The most distinctive feature of this site is an arginine on a helix, with a lysine right beside it and a glutamate one turn further along. Any binder landing here has to deal with positive and negative charge packed closely together, and with a greasy patch nearby. The target is an antibiotic biosynthesis monooxygenase from Fictibacillus, and the binder is a nanobody. Nothing here is measured: both the structures and the outcomes are computed, with each effect judged from the predicted binding interface.

Target sequence: MENITITAILKAVKGKEDELKKVLLDVIKPSRDEEGCIEYVLHESLEDHGVFVFYETWRDEAALTMHISSAHYQNYRKNSELLIQSRKVYRLKETNNEESKFL

Starting nanobody: QVQLVESGGGLVQPGGSLRLSCAASRSLSEFTRLGWYRQAPGKERESVASHDSDGDTFYADSVKGRFTISRDNAKNTVYLQMNSLKPEDTAVYYCTTTNDFKMERSWGQGTQVTVSS

Structure prediction before any mutation:
């Protein structure tokens, strides 16, 4: 089974950027400690202050479901809801990059 | 796929009250979060109140103590009771539902609340 890639893009409410960052940082370690977690990385936008991006890779669907069911995930969602202006989540599969080989 | 229909908006004077309703086309138990957002002219949409699946409620600092989110599972309806309304509460109010397991978020069409003398 292929790994599942998640990209989550969060934009903070104006003036709540530091508060949001703290909440997002707190979920990283417990997420990385999950057996099914392959990668869990938080980034900040260099250009758009208050935009944060999680890059996540999970072993399979069951691993992702366990993550979403976890206390640390649910606490992150609960504690961030009033700090975010928007949250967009993409569930991704890798595109076959070999299909566009034209020289 | 989920339809959300807001109602109860209108024009009200400062200090007045309104109750917003949001009828969902599916059982509220299917969602991990229920909430209300608002968007004032020229501003970005912001969260106002949320109600999670274990019964906890959360409020933006600007509305805390004045607004109350609630739900009626039998009617598949989410409410926002808004008391002590101020001109800065003027916005379009949107009902939203989230299912984190399906990566789904749904929005209603919005209902206008205008607080003006």
């Amino acid at each position: 089974m292929e790994n599942i890639t998640i990209t989550a893009i969060l934009k903070a409410v104006k003036g709540k950027e530091d508060e949001l960052k703290k909440v997002l940082l707190d979920v990283i370690k417990p997420s990385r400690d999950e057996e099914g977690c392959i990668e869990y990385v938080l980034h900040e936008s260099l250009e758009d202050h208050g935009v944060f991006v999680f890059y996540e890779t999970w072993r399979d669907e069951a691993a992702l479901t366990m993550h979403i069911s976890s206390a640390h995930y649910q606490n992150y969602r609960k504690n961030s809801e009033l700090l975010i202006q928007s949250r967009k989540v993409y569930r991704l599969k890798e595109t076959n990059n070999e299909e566009s080989k034209f020289l | 796929q989920v339809q959300l229909v807001e109602s109860g908006g209108g024009l009200v004077q400062p200090g007045g009250s309104l109750r917003l309703s949001c009828a969902a086309s599916r059982s509220l138990s299917e969602f991990t979060r229920l909430g209300w957002y608002r968007q004032a002219p020229g501003k970005e949409r912001e969260s106002v109140a949320s109600h999670d699946s274990d019964g906890d409620t959360f409020y933006a600092d600007s509305v805390k103590g004045r607004f109350t989110i609630s739900r009626d599972n039998a009617k598949n309806t989410v409410y926002l009771q808004m008391n002590s309304l101020k001109p800065e509460d003027t916005a379009v109010y949107y009902c939203t539902t989230t299912n984190d397991f399906k990566m789904e978020r749904s929005w209603g069409q919005g209902t206008q609340v205008t607080v003006s003398s």

Residues are numbered sequentially along each chain. The arginine is the target's R77, its neighbors are K78 and E81, and the greasy patch includes I6, L64, I68 and V89. Each mutant below is built on the incumbent, the best design so far, and compared with it.

The first mutant carries F101Y and R105Q, both in CDR3. In the starting design, F101 packs against the target's T65 and I68, while R105 forms a salt bridge with E81 but also sits near the like-charged R77. The predicted effect of the pair is positive, and this mutant becomes the incumbent. Y101 keeps both contacts and adds S69, while Q105 only grazes R87. Perhaps a ring with a polar end suits this mixed patch, or perhaps losing a positive charge near R77 helps; the pair cannot say which.

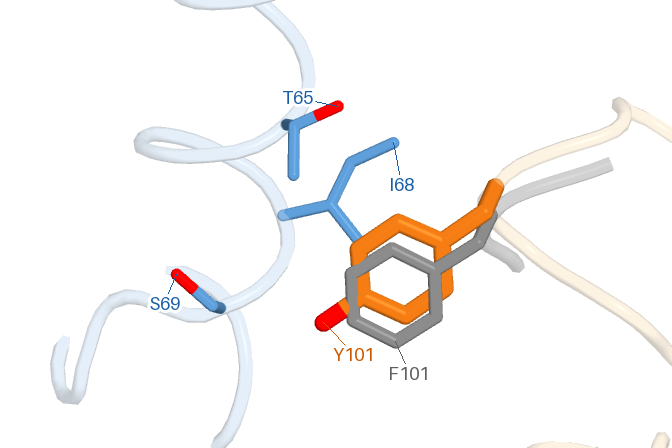
F101Y beside the target's T65, I68 and S69, with the old side chain in gray, the new one in orange and the target's residues in blue. The close-ups each come from a single predicted structure, whose polar contacts are dashed; some don't hold up in repeat predictions, and the text doesn't count them.

The next mutant combines D54Y in CDR2 with Y101T. D54 forms a salt bridge with the target's K78, and Y101 covers T65, I68 and S69. Together the substitutions are computed to be strongly unfavorable, so the incumbent stays. The prediction offers no trustworthy pose, which leaves no new contacts to read. One substitution removes a charge that faced a lysine and the other removes a ring, and either loss may matter.

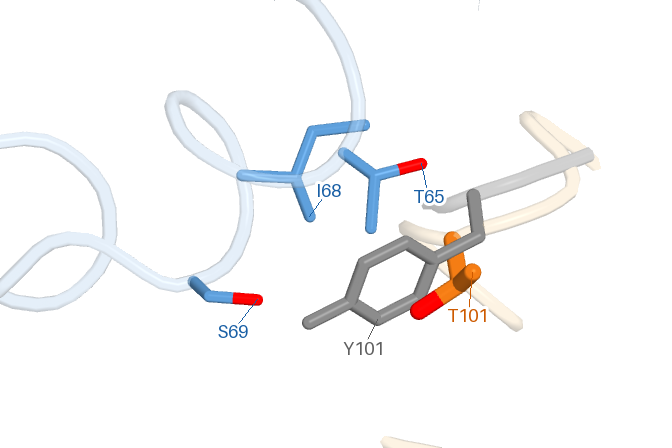
Y101T beside the target's T65, I68 and S69.

Three substitutions come next: D56H, D100G and Y101F. D56 forms a salt bridge with K78. D100 is busier, with a hydrogen bond to Y73, packing against it, and salt bridges with R77 and R87. Y101 sits on T65, I68 and S69. The predicted effect is strongly negative, and the incumbent is kept. The binder settles in a different pose, where H56 just brushes M1, G100 makes only light contacts and F101 packs against R91. Glycine has no side chain to answer the arginines, a likely part of the problem, though the three changes cannot be separated.

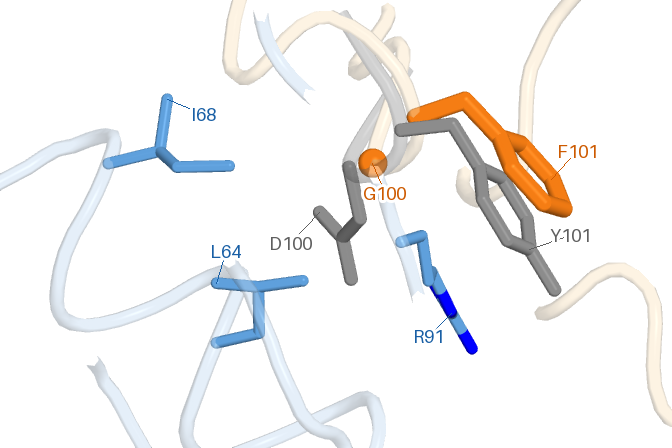
D100G and Y101F near the target's L64, I68 and R91, with the old binder laid onto the new pose.

D54S and D100N make up the next mutant. Both replace an acid with a neutral polar residue, D54 facing K78 and D100 facing Y73, R77 and R87. The combination is predicted to be severely damaging, and the incumbent holds. Again there is no reliable pose to inspect. Asparagine is close to aspartate in size but carries no charge, so the lost attraction to the arginines is a reasonable suspect.

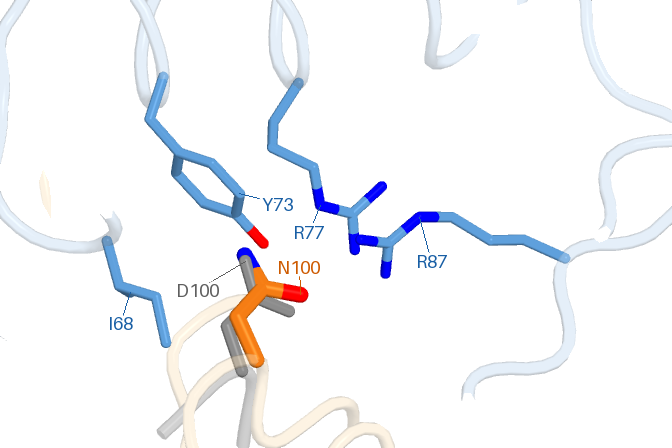
D100N near the target's I68, Y73, R77 and R87, with the variant laid onto the earlier design's pose.

Now D100 keeps its charge but grows longer, as D100E, alongside S50T in CDR2, where S50 packs against E81. This pair is computed to be unfavorable, though less drastically, and the incumbent remains. T50 keeps its packing and gains a hydrogen bond to E81. E100 holds on to Y73 and R77 but loses the salt bridge with R87, and Y101 loses S69. The longer acid may simply fit less well here.

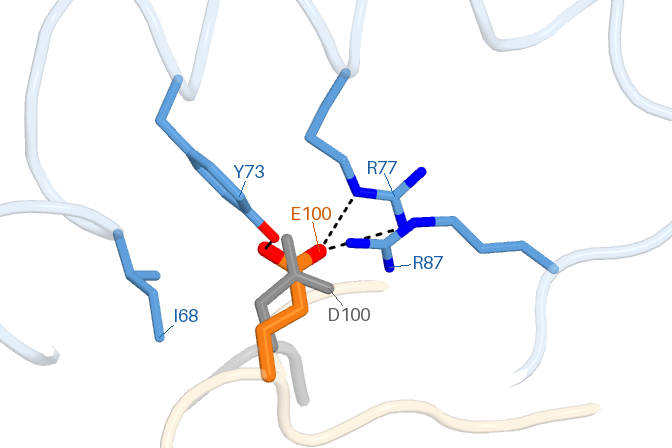
D100E near the target's I68, Y73, R77 and R87.

The next mutant carries F58M in CDR2 and M103F in CDR3. F58 packs against K78, and M103 against I6, L64 and V89. The pair is predicted to be advantageous, and it is carried forward as the new incumbent. F103 keeps the greasy contacts and adds R91, while M58 reaches L82 as well as K78. The binder's S47 also gains L82, although D54 loses its salt bridge with K78. A broad aromatic ring plausibly covers this patch well, but F58M may share the credit.

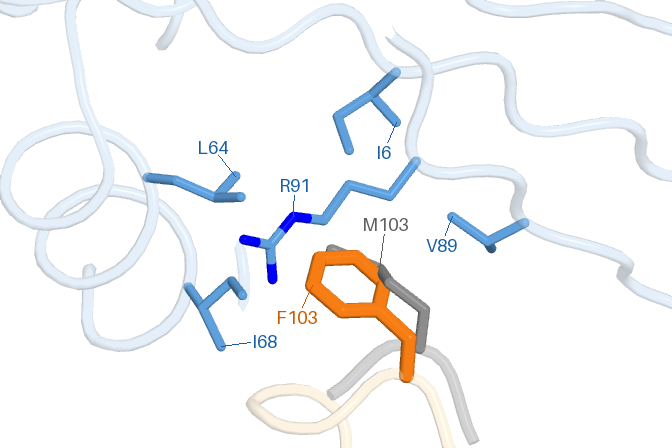
M103F beside the target's I6, L64, I68, V89 and R91.

Y59K and F103Q follow. Y59, in CDR2, only grazes L82, whereas F103 packs against I6, L64, V89 and R91. The predicted effect is negative, leaving the incumbent in place. K59 touches L82 as lightly as before, while Q103 keeps V89 and R91 but loses I6 and L64. A polar side chain is probably a poor match for those two greasy residues.

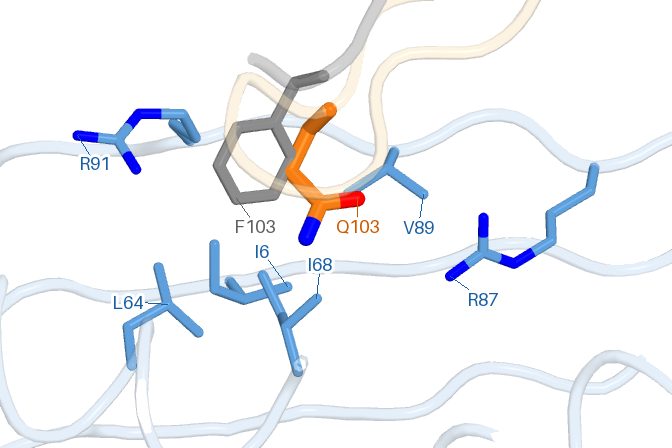
F103Q beside the target's I6, L64, I68, R87, V89 and R91.

In the next mutant, M58L changes a residue packed on K78 and L82, and T98E changes a CDR3 threonine that only lightly touches R77. The combination is computed to be favorable and becomes the incumbent. E98 forms a salt bridge with R77, though it also sits near the like-charged E81. L58 keeps K78 and trades L82 for E81, while S47 loses L82. The new opposite charge facing R77 is the likeliest benefit, but the two substitutions are not tested apart.

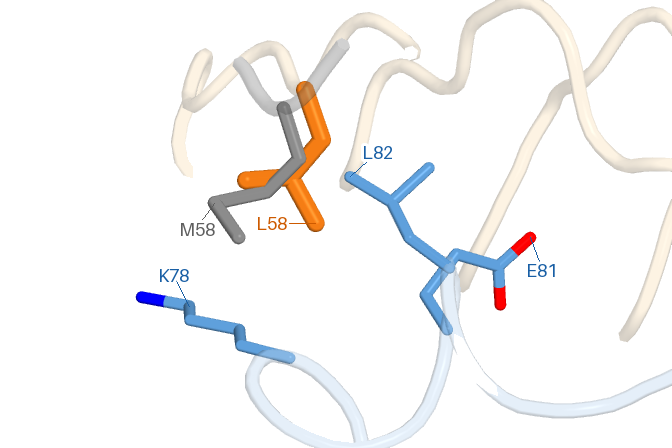
M58L beside the target's K78, E81 and L82.

R33D and D56G come next. R33, in CDR1, packs along R77 despite their matching charges, and D56 both packs against K78 and forms a salt bridge with it. The predicted effect is strongly negative, so the incumbent stays. D33 barely meets R77, G56 has no lasting contact, and E98 no longer sits near E81. Opposite charge at position 33 does not make up for what is lost, perhaps because aspartate is so much shorter than arginine.

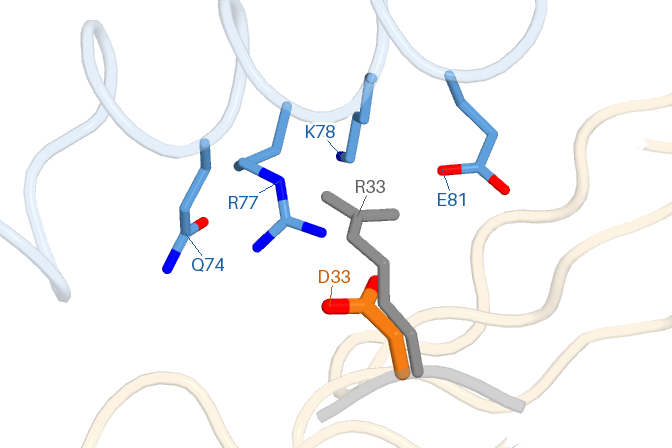
R33D near the target's Q74, R77, K78 and E81.

The next mutant has S50D, D52Q and E98A. S50 packs against E81, D52 forms a salt bridge with K78, and E98 pairs with R77. This set is predicted to be damaging, and the incumbent is retained. D50 still packs against E81 but now puts like charges together, Q52 packs on K78 without the salt bridge, and A98 touches nothing steadily. D54 regains a salt bridge with K78, evidently not enough to compensate. Charge is now poorly matched in several places, a plausible cause.

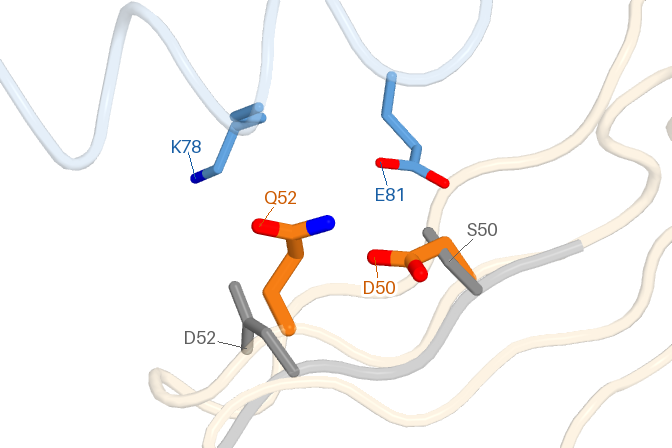
S50D and D52Q near the target's K78 and E81.

D54T and D100L follow. D54 now touches K78 only lightly, while D100 keeps its contacts with Y73 and its salt bridge with R77. The mutant is computed to be highly unfavorable, and the incumbent is unchanged. T54 behaves much as D54 did, but L100 packs against I68 instead of Y73 and R77. R33 loses R77, Y37 its hydrogen bond to E81, and S50 its packing there. A greasy side chain cannot answer R77's charge, which may be why the surroundings loosen.

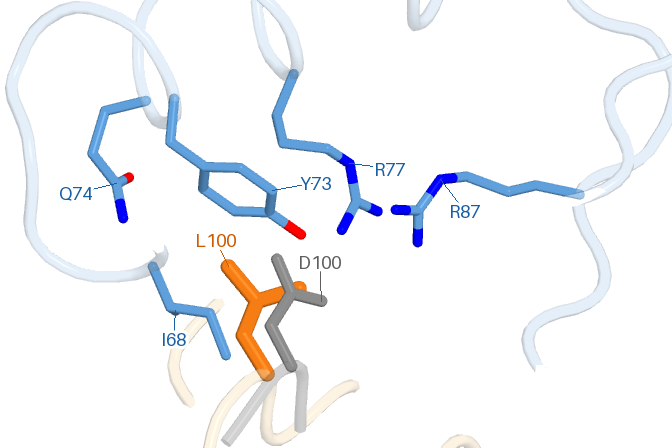
D100L near the target's I68, Y73, Q74, R77 and R87.

Next come D56R, Y101T and F103I. D56 pairs with K78, Y101 covers T65, I68 and S69, and F103 packs against I6, L64, I68, V89 and R91. The predicted effect is sharply negative, and the incumbent stands. R56 packs on K78 with the same charge, T101 only brushes I68, and I103 keeps V89 alone. Both rings are gone, so lost coverage is a fair inference, with the clash of charge at 56 a possible addition.

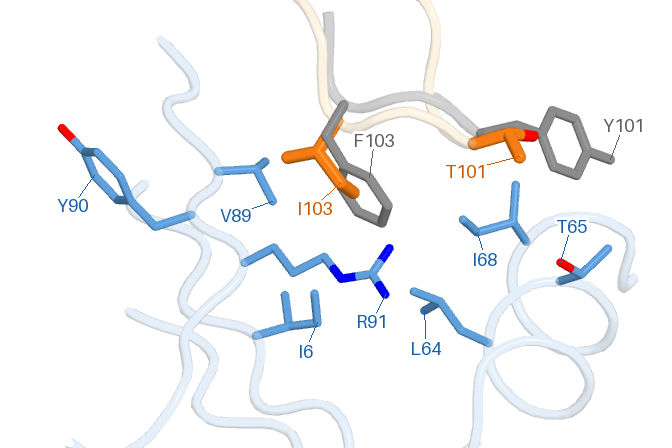
F103I and Y101T near the target's I6, L64, T65, I68, V89, Y90 and R91.

L58F and F103M revisit two positions, with L58 resting on K78 and E81 and F103 on its broad greasy patch. The pair is predicted to be tolerated, with essentially no change, and the incumbent is kept. F58 adds L82, while M103 holds only L64 and V89. S50 gains a hydrogen bond to E81 and D54 a salt bridge with K78, but Y37 loses its hydrogen bond to E81 and D56 its packing on K78. Gains and losses may roughly cancel, as all the side chains swapped are greasy.

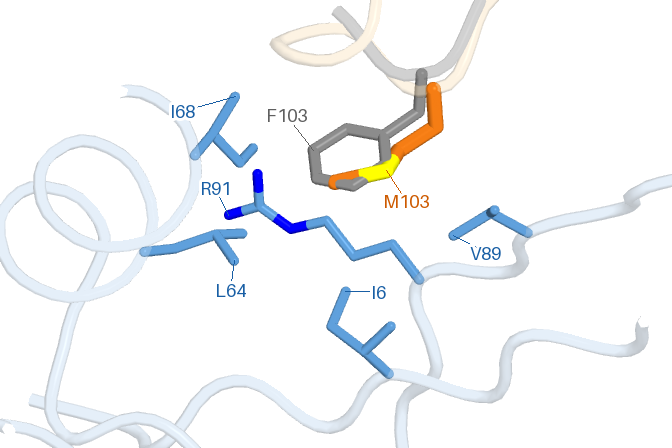
F103M beside the target's I6, L64, I68, V89 and R91.

L58D and Y101G form the next mutant, altering the contacts with K78 and E81 at one end and with T65, I68 and S69 at the other. It is computed to be severely unfavorable, and the incumbent remains. No dependable pose emerges. Glycine cannot cover what the tyrosine covered, and an acid at 58 would give up a greasy contact; both are likely handicaps.

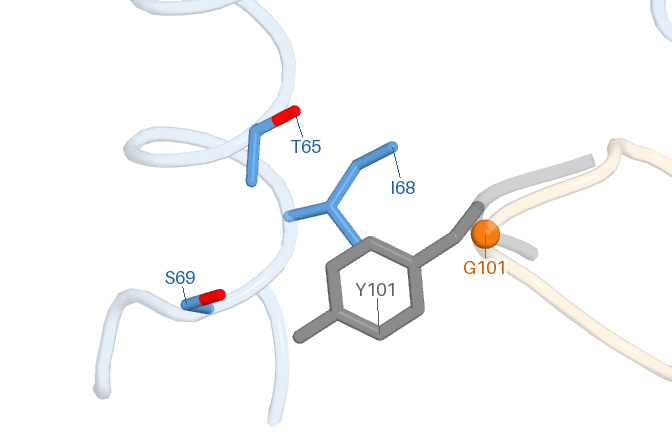
Y101G beside the target's T65, I68 and S69.

The next set is D56S, E98Q and Y101E. D56 pairs with K78, E98 with R77, and Y101 packs on T65, I68 and S69. The set is predicted to be severely damaging, and the incumbent stays. Q98 forms hydrogen bonds to R77 and E81, but S56 and E101 make only slight contact with K78 and I68. R33 gains E81, S47 gains L82 and D52 packs on K78, while S50 and L58 lose E81 and D100 loses its hydrogen bond to Y73. A charged chain is probably a weak substitute for the tyrosine ring.

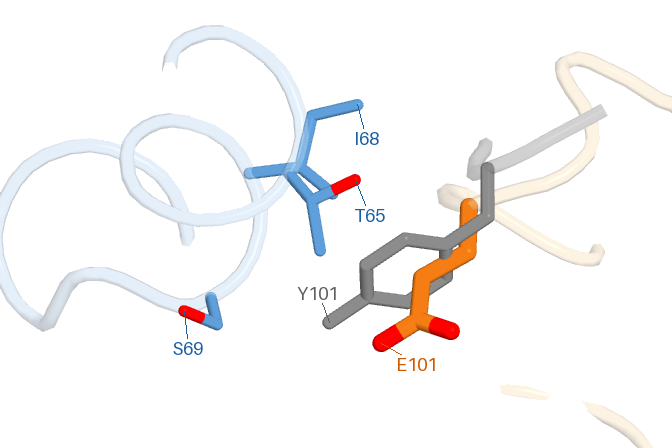
Y101E beside the target's T65, I68 and S69.

E98L and D100S come together next, at the two acids that form salt bridges with R77. Their combined effect is predicted to be strongly negative, so the incumbent is not replaced. The model gives no pose worth interpreting. Both negative charges facing R77 are gone, the most natural explanation.

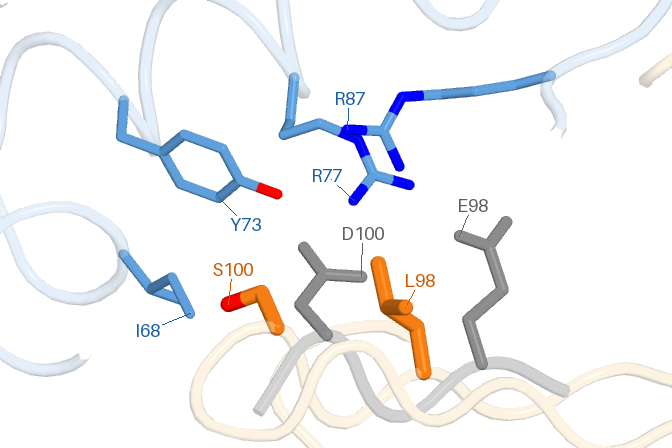
D100S and E98L near the target's I68, Y73, R77 and R87.

The next mutant carries L34V, D54L and D56N. L34, in CDR1, has no steady contact with the target, D54 only grazes K78, and D56 packs on K78 and forms a salt bridge with it. The trio is predicted to be advantageous and becomes the incumbent. V34 still touches nothing, L54 now packs against Q74, and N56 keeps its packing on K78 without the salt bridge. The added packing at 54 may outweigh the lost charge, though the three are not separated.

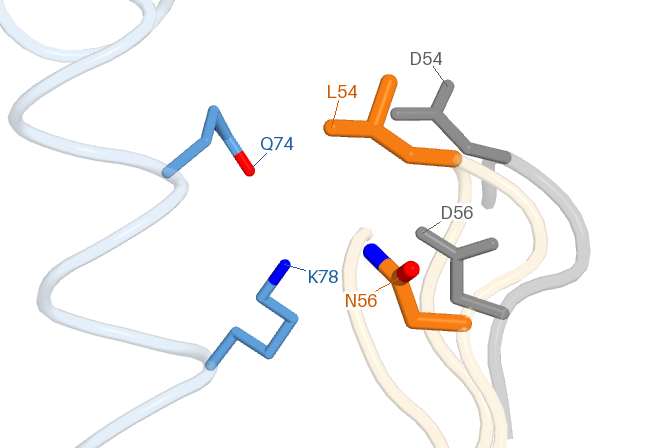
D56N and D54L near the target's Q74 and K78.

D100E returns, now with F103H. D100 bonds to Y73 and R77, and F103 covers I6, L64, I68, V89 and R91. The predicted effect is strongly negative, and the incumbent survives. E100 reproduces every contact of D100, so the contacts there explain nothing. H103 forms a hydrogen bond to the backbone of V89 and still packs on V89 and R91, but it loses I6, L64 and I68. A more polar ring probably suits that greasy patch less well.

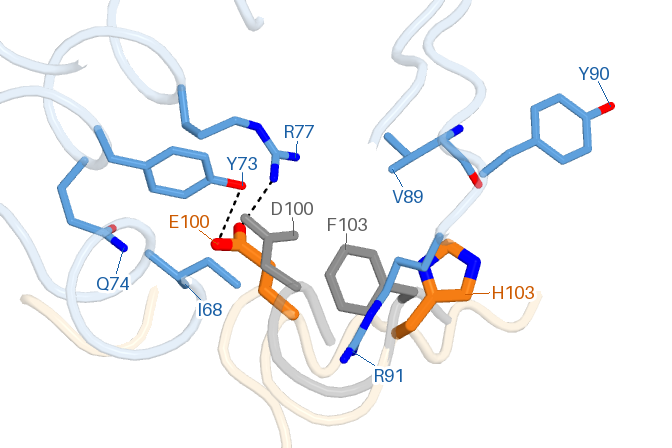
F103H and D100E near the target's I68, Y73, Q74, R77, V89, Y90 and R91.

That leaves the mutant with L34V, D54L and D56N as the overall best, predicted to be far better than the starting design and with a confidently modelled interface.

Final nanobody: QVQLVESGGGLVQPGGSLRLSCAASRSLSEFTRVGWYRQAPGKERESVASHDSLGNTLYADSVKGRFTISRDNAKNTVYLQMNSLKPEDTAVYYCTTENDYKFEQSWGQGTQVTVSS

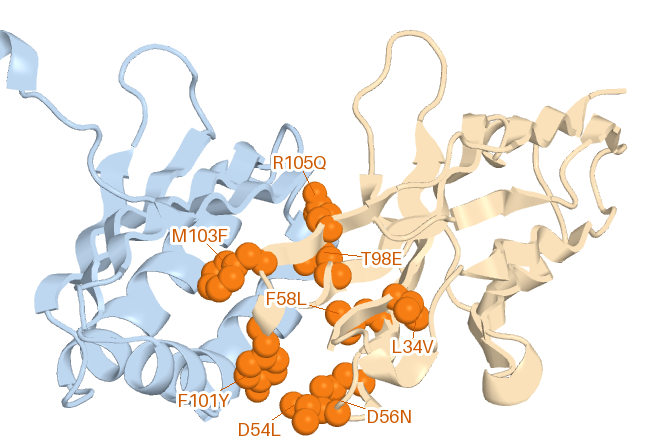
The whole final complex, with the target in pale blue, the binder in pale orange and the side chains that differ from the start as orange spheres.

What does this target want from a binder? Above all, the predictions favor acids facing R77. Position 100 appears to need aspartate: glycine, asparagine, leucine, serine and even glutamate all appear only in mutants that fare worse, though always with other changes. Glutamate at 98 supplies a second salt bridge, and alanine, glutamine and leucine there all come in losing combinations.

CDR3 also supplies two rings. Tyrosine at 101 covers T65, I68 and S69, and small, charged or missing side chains are best avoided there. At 103, phenylalanine covers the greasy patch most fully. Methionine may be an acceptable stand-in, while glutamine, histidine and isoleucine appear only in weaker mutants.

Around K78 and E81, the predictions favor a greasy side chain at 58, where leucine, methionine and phenylalanine all appear workable and aspartate does not. S50 and R33 are best left alone, since an acid at either place sits in a losing mutant. Position 56 seems to work with asparagine, which shows that a salt bridge with K78 is not essential there, and leucine at 54 can pack against Q74. The broad lesson is to match charge at R77, keep acids away from E81 unless they also pair with R77, and cover the greasy patch with rings. Because nearly every change came in company, these remain predicted preferences, not proven rules.